# Substitutions in a minibinder against Carboxydocella TsaE

The target is the tRNA threonylcarbamoyladenosine biosynthesis protein TsaE from Carboxydocella.

Target sequence: MWQIVSNSPETTALLGEWLGQAAEAGLIVFLQGDLGAGKTHFAQGVARGLGITEPVNSPTFTIINEYRGRLPFYHMDLYRLTEPEEGLMLGIEEYWYGDGVSLVEWPERLEEYWPTHFLQVEIQYGTEENQRYITVTAFGALPARVLACWRQKGEEHGFTGN

Starting minibinder sequence: LKVSNIEVESKEIDSGKVTVLKPSDVTITILKETEKKALLEIEFHGTKFPKAFKYMKRIKLIVPVTGKLQRQTIEWRNNN

Predicted starting complex, target first:
Amino acid sequence: MWQIVSNSPETTALLGEWLGQAAEAGLIVFLQGDLGAGKTHFAQGVARGLGITEPVNSPTFTIINEYRGRLPFYHMDLYRLTEPEEGLMLGIEEYWYGDGVSLVEWPERLEEYWPTHFLQVEIQYGTEENQRYITVTAFGALPARVLACWRQKGEEHGFTGN
Amino acid sequence: LKVSNIEVESKEIDSGKVTVLKPSDVTITILKETEKKALLEIEFHGTKFPKAFKYMKRIKLIVPVTGKLQRQTIEWRNNN
Repeated sequence: MWQIVSNSPETTALLGEWLGQAAEAGLIVFLQGDLGAGKTHFAQGVARGLGITEPVNSPTFTIINEYRGRLPFYHMDLYRLTEPEEGLMLGIEEYWYGDGVSLVEWPERLEEYWPTHFLQVEIQYGTEENQRYITVTAFGALPARVLACWRQKGEEHGFTGN
Repeated sequence: LKVSNIEVESKEIDSGKVTVLKPSDVTITILKETEKKALLEIEFHGTKFPKAFKYMKRIKLIVPVTGKLQRQTIEWRNNN
């Protein structure tokens, strides 16, 4: 588990960028947090870390947006799913067990279909206006390896956690 | 009823600029269809798109089955 304090949207995006640089094929990232917590800034960072220089917007309307950077990048927002069958209809497991990097917002909508391997990133409001608490937990060998690399990049830039 | 007559446009959120994508710019596939819902796949042919779609290759979305013209708007925001 890695816990980080971010004091600006720019820092939140930078943390995302370091994750994108550390990412490996097959990585699944579950991105949790309230509306406005900074998930979009983080997602834009991840895309930049994968070499995707165009804007990455929330796919809430389109559910799944597929990009090709250094790796295939699958940006998903499950907020509008009303039934688990829609996840199956979308073929979401083909993304999760595929060859790209999946970034999944509102993964709770499909909790009964969660894989056993993923990186959980939770962004919460801090005590100050632009402050965010970011909690990262890895489940499985590949996510743990990516977390170790990601954490090392953060520590090299002065981000030490517990 | 079936999903028919699908048009695709892009909208830059901050400017409100709308660009209607030509049929040659996209491939639209109906992957699954029920009486009420359809899963659409829209593939972008990147060399002919505005720079904002250089890396986005494909989207998937669920739309209602209405039997009417359906305009699908893909919104994006310029990050500088």

All structures and binding effects described here are model predictions, and experiments might show otherwise.

## Y55H

The Y55H mutant is about as likely to bind as the starting design, by the model. In a binder loop, Y55 rests against target I52 and E54 and pairs its backbone with that of target R68. Histidine preserves these contacts and adds hydrogen bonds to target G51 and E54, while binder K54 loses its backbone bond to E54. A smaller, polar ring seems tolerated without advantage, and the starting design remains the current lead.

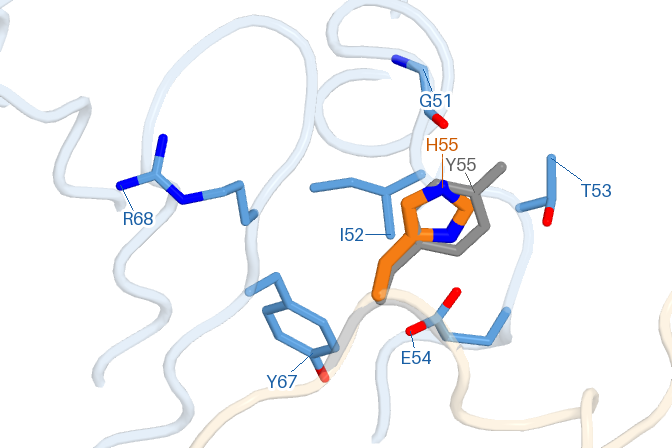
Y55H near target G51, I52, E54 and R68, with the old side chain gray, the new one orange and target residues blue. Only one of the repeated predictions is pictured each time, with dashes for its possible hydrogen bonds; some don't hold up in repeat predictions, and the text doesn't count them.

## Y55K/W76P/N78L

The calculation disfavors Y55K/W76P/N78L. Binder W76 and N78 only graze target N57 and P55, and the mutant has no reliable docked structure in which to follow them. Removing the ring at position 55 or putting proline into a strand at 76 could be responsible, but these effects cannot be separated.

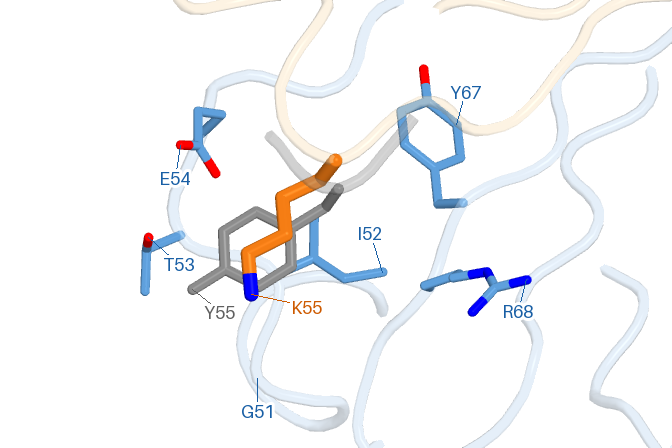
Y55K beside target I52, E54 and R68.

## K37F/L39K/Y55F

K37F/L39K/Y55F is far inferior by the score. In the current lead, binder K37 forms a salt bridge with target E86, and binder L39 lies against M89 and L90 of the same target helix. The mutant removes the charge from the first site, puts one into the nonpolar second site and drops the hydroxyl of Y55. The first two changes look like chemical mismatches, although no binding mode is resolved to confirm this.

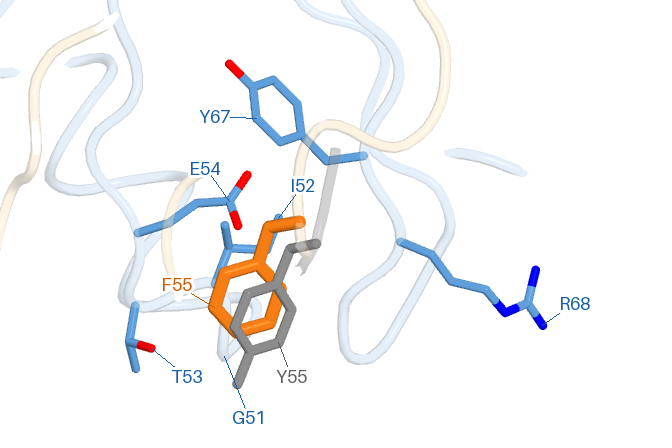
Y55F, overlaid on the earlier design's pose, near target I52, E54 and R68.

## K37S/F53P/M56V

K37S/F53P/M56V is predicted to weaken binding. Serine cannot replace the salt bridge from binder K37 to target E86, and valine may be too short to reach target N65 and Y67 as binder M56 does. Proline could also distort the binder loop at F53, which skims target E54. The mutant's placement is uncertain, so these remain possibilities.

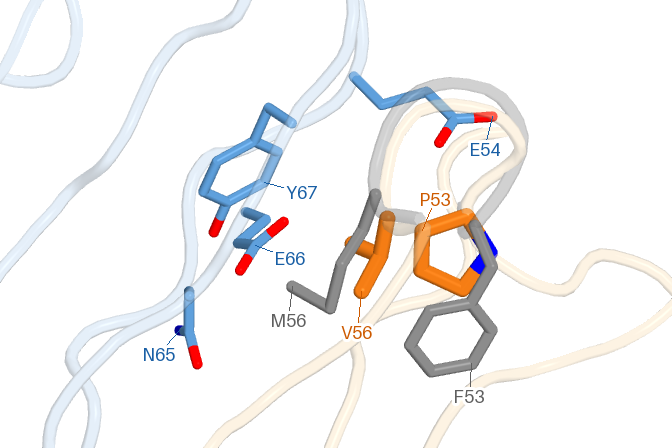
M56V and F53P with target E54, N65, E66 and Y67.

## I62L

I62L leaves the score essentially unchanged. Binder I62, in the strand that runs alongside the target's, contacts target I63, E86 and L90. Leucine retains E86 but exchanges the other partners for target M89, which binder T34 now also touches. The trade appears even, and the current lead keeps isoleucine.

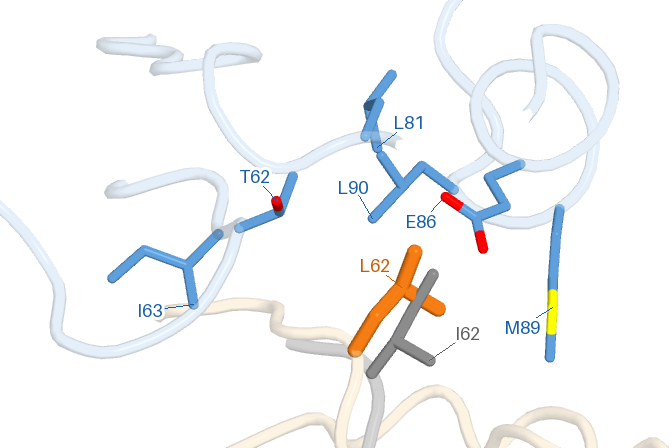
I62L among target I63, E86, M89 and L90.

## L39W

L39W is favored by the calculation and becomes the current lead. Like leucine, tryptophan at this binder strand position covers target M89 and L90, but it also reaches target E86 and hydrogen bonds to its backbone. A broad ring with an NH donor plausibly suits this partly nonpolar helix surface. Elsewhere, binder Y55 gains contact with target T53, and binder K60 meets target I64 and bonds to the L90 backbone, so some benefit may be indirect.

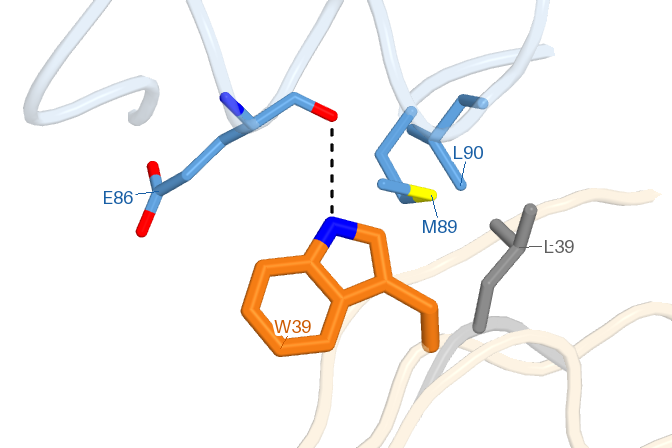
L39W against target E86, M89 and L90.

## K37Y/F53Y/N78L

By the model, K37Y/F53Y/N78L is much less likely to bind than the current lead. Binder position 37 loses its salt bridge to target E86, and the tyrosine finds no lasting partner. Binder position 53 loses a backbone hydrogen bond to target E54, L78 lacks even the marginal contact of N78, and Y55 leaves target T53. The lost charge pair is a plausible cause, though it is not isolated.

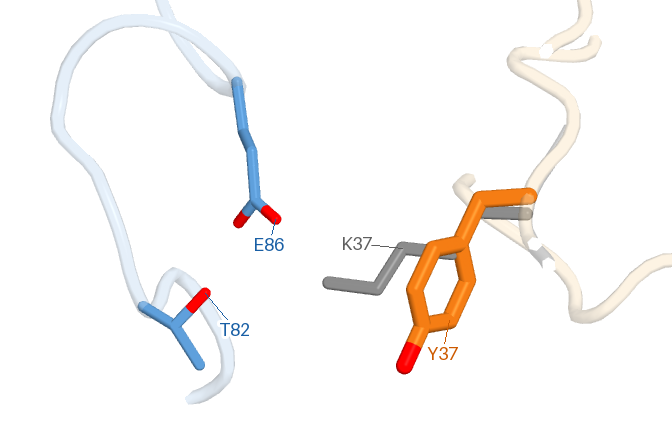
K37Y near target T82 and E86.

## K57Y/L61E/R77Q

K57Y/L61E/R77Q is predicted to weaken binding greatly. In the current lead, binder K57 pairs through its backbone with target E66 and leans on target R68, L61 contacts target T62, and R77 only brushes the target. A glutamate at 61 may be costly to bury, but the model cannot place the mutant with confidence.

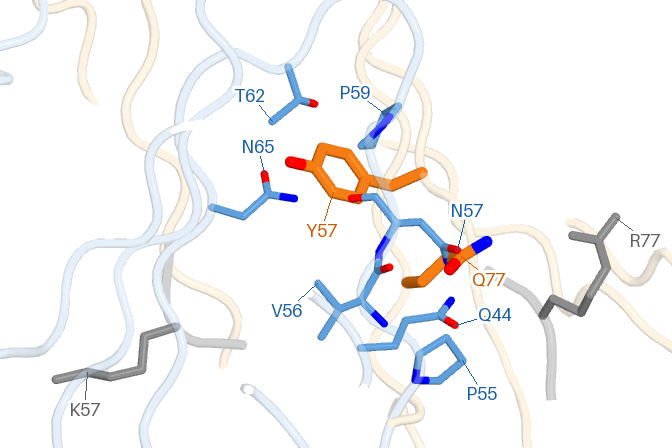
K57Y and R77Q, overlaid on the earlier design's pose, with target residues including P55, N57 and N65.

## E75D

The calculation is roughly indifferent to E75D. Binder E75 makes a backbone hydrogen bond to target N57, whereas the shorter aspartate has no persistent contact. That bond seems to contribute little in this design, and the current lead keeps glutamate.

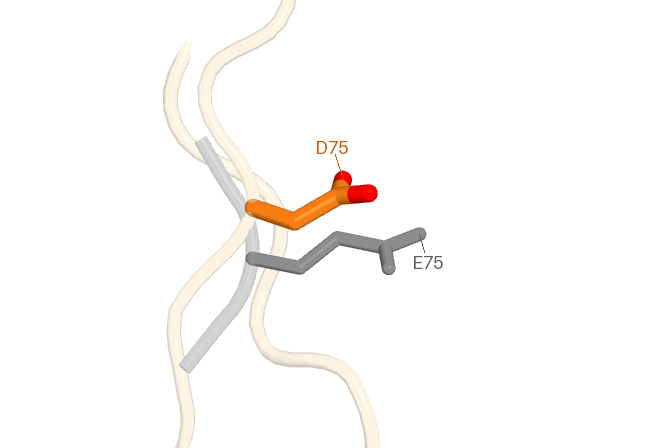
E75D, with no target residue close enough to be drawn.

## W39V/E41Q/I59M

W39V/E41Q/I59M is superior by the score, and all three substitutions are carried forward. Binder V39 retains only target M89 from the tryptophan's contacts, and position 41 has no stable partner before or after. At binder position 59, the longer, flexible methionine trades target T62 and N65 for loop residues S58 and P59.

The binder's loops also rearrange. F44 and M56 gain backbone hydrogen bonds to target R68 and F53 meets target V56, while K54, Y55 and M56 lose their backbone bonds to target E54. No single substitution can be credited, but tryptophan at 39 is evidently dispensable in this combination.

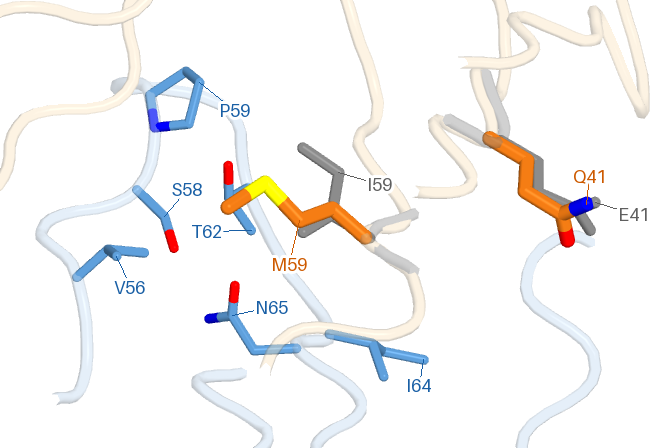
I59M and E41Q with target S58, P59, T62 and N65.

## K37F/Y55K/L61K

The calculation strongly disfavors K37F/Y55K/L61K. Binder F37 only skims target E86, giving up the lysine's salt bridge and its hydrogen bond to target T82. Binder K55 bonds to the target G51 backbone but loses T53. Binder K61 keeps target T62 but leaves P59 and F61, nonpolar residues that probably suit a charge poorly. The whole binder also shifts, further obscuring each substitution's share.

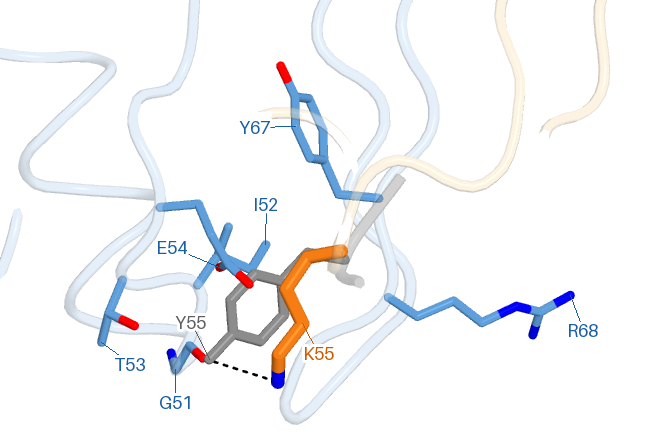
Y55K near target G51, I52, T53, E54 and R68.

## F53I/R58N/L61M

F53I/R58N/L61M is far less likely to bind, by the model. Binder N58 keeps the backbone pairing with target E66, but offers a neutral hydrogen bond where arginine makes a salt bridge. Binder I53 loses target V56, and M61 holds target T62 without P59 or F61. New contacts from binder M59 to target N65 and binder N79 to target P55 apparently do not offset the combined losses.

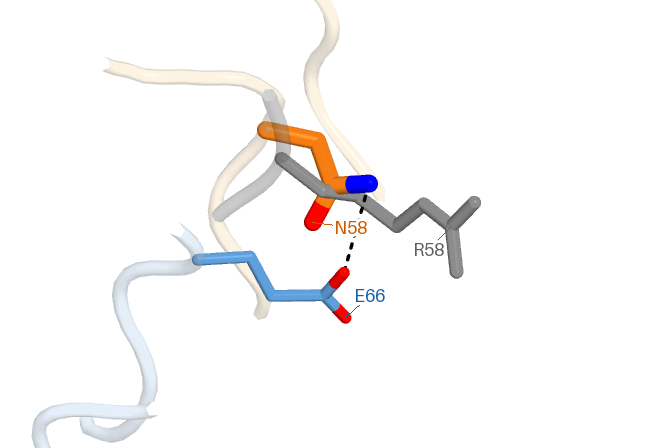
R58N beside target E66.

## K60V/P64L/Q72I

K60V/P64L/Q72I is markedly inferior by the score. Binder K60 extends from the paired strand to lie against target L90 and Y95, hydrogen bonding to the backbone of the former and the side chain of the latter. Valine retains backbone pairing with target I64 but lacks the length and amino group for those interactions. Binder L64 and I72 also lose target F61 and P59, respectively, so the penalty may have several sources.

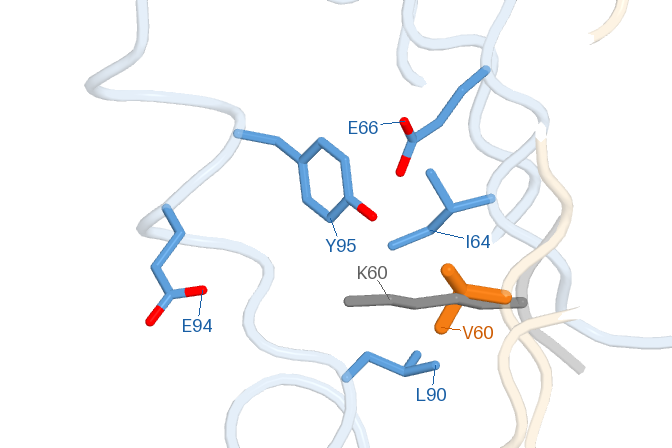
K60V with target I64, L90 and Y95.

## A52G/K57F/K60N

A large drop in binding is predicted for A52G/K57F/K60N. Binder A52 is peripheral, whereas K57 lies along target E66 and R68, and K60 reaches target L90 and Y95. Asparagine is probably too short to stand in for K60, though without a dependable model of the complex the cause is unresolved.

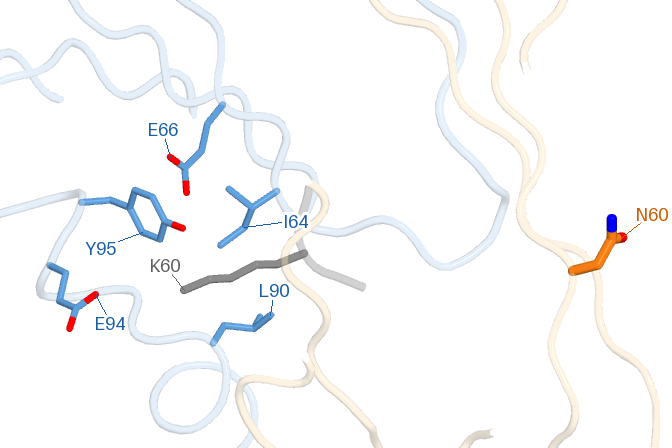
K60N, overlaid on the earlier design's pose, near target I64, L90 and Y95.

## M56L/L61M/Q72F

M56L/L61M/Q72F is predicted to strengthen binding and becomes the current lead. Each binder side chain keeps its predecessor's packing partners on the target: V56, N65 and Y67 for L56; P59, F61 and T62 for M61; and P59 for F72. Binder residues 44 and 56 lose backbone bonds to target R68, and K57 loses packing against target E66.

The contacts alone do not explain the gain, although an aromatic ring may fit proline better than glutamine does. L61M also occurs in the disfavored F53I/R58N/L61M, so methionine there is acceptable in at least one context, without proof that it helps.

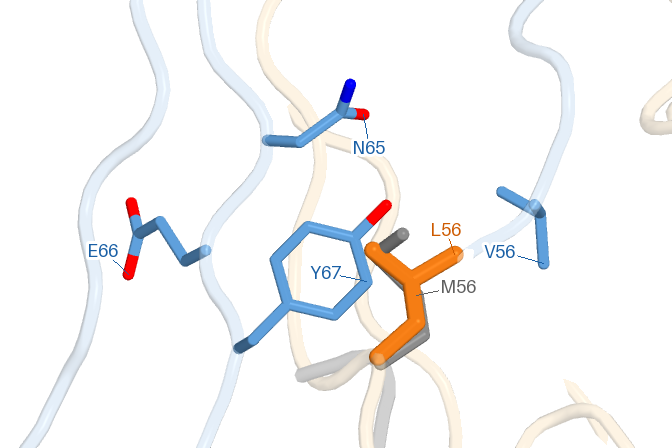
M56L against target V56, N65 and Y67.

## V39I/M59R/I74V

V39I/M59R/I74V is disfavored relative to the current lead. Binder I39 adds contact with target L90, and R59 gives up target S58 while hydrogen bonding to N65. The shorter binder V74 loses target V56 and P59, and binder L56 also leaves V56. Thinner nonpolar packing on this target loop may outweigh the additions.

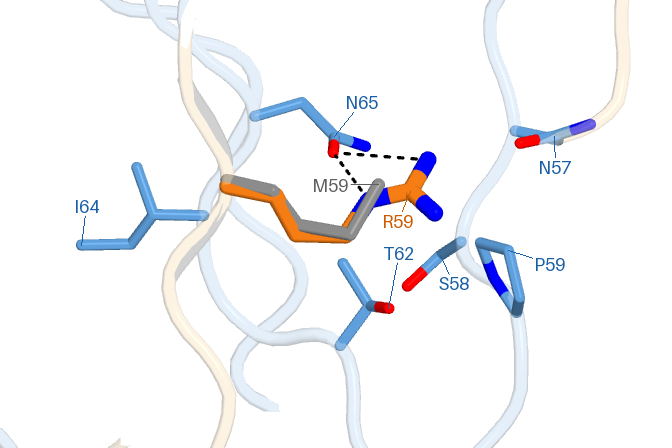
M59R near target S58, P59, T62 and N65.

## K57R/R58L/N79D

The score places K57R/R58L/N79D far below the current lead. Binder R57 reproduces the lysine's contacts, and position 79 stays marginal. Binder L58 keeps backbone pairing and packing with target E66 but cannot form the salt bridge. As with R58N, losing that charge pair may matter, although binder L56 and M59 also lose target V56 and S58. A new salt bridge from binder K37 to target E83 does not rescue the mutant.

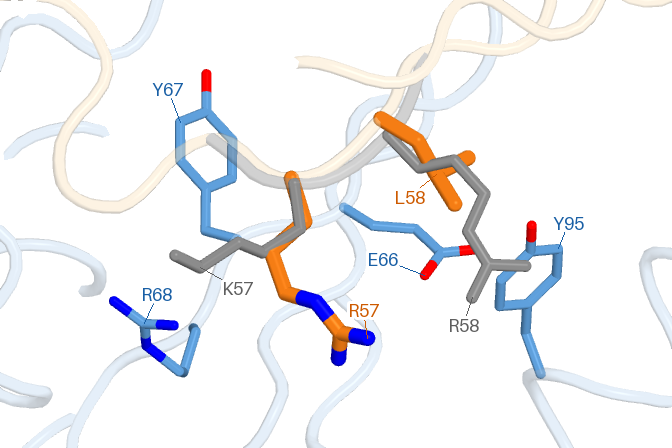
R58L and K57R with target E66, Y67 and R68.

## The final design

The best design overall is the M56L/L61M/Q72F mutant, which differs from the start by L39V/E41Q/M56L/I59M/L61M/Q72F. It is far superior to the start by the score, and its interface is predicted with confidence.

Final sequence: LKVSNIEVESKEIDSGKVTVLKPSDVTITILKETEKKAVLQIEFHGTKFPKAFKYLKRMKMIVPVTGKLQRFTIEWRNNN

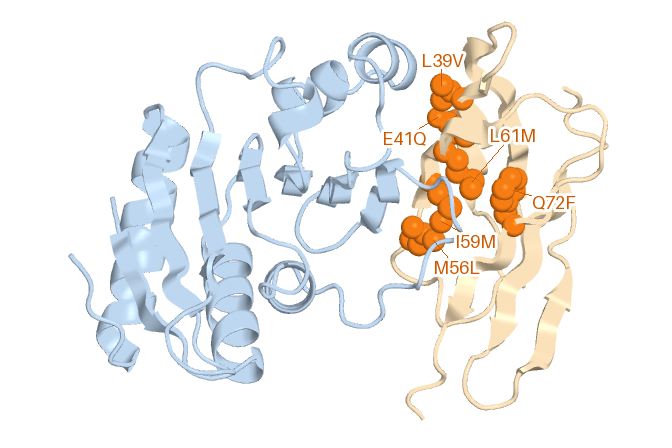
The whole final complex, with the target pale blue, the binder pale orange and side chains that differ from the start shown as orange spheres.

## What the predictions favor against TsaE

The predictions favor a binder strand, residues 57 to 62, whose backbone pairs with target F61, I63, I64 and E66, extended by binder Y55 pairing with target R68. They also favor long, basic side chains at three binder positions: K37 for target E86, R58 for target E66, and K60 for target L90 and Y95. Every mutant replacing one of these is disfavored, although each carries other substitutions too.

The target surface around V56, P59, F61 and T62 appears to prefer nonpolar side chains, supplied by binder L56, M59, M61, F72 and I74, with P64 against target F61. Facing the target helix at M89 and L90, tryptophan or valine can serve at binder position 39, and isoleucine or leucine at 62. Tyrosine and histidine perform alike at binder position 55.

The calculations argue against removing the three basic residues, placing charges at binder positions 39, 59 or 61, or shortening I74. These cautions rest on combined substitutions and are therefore tentative.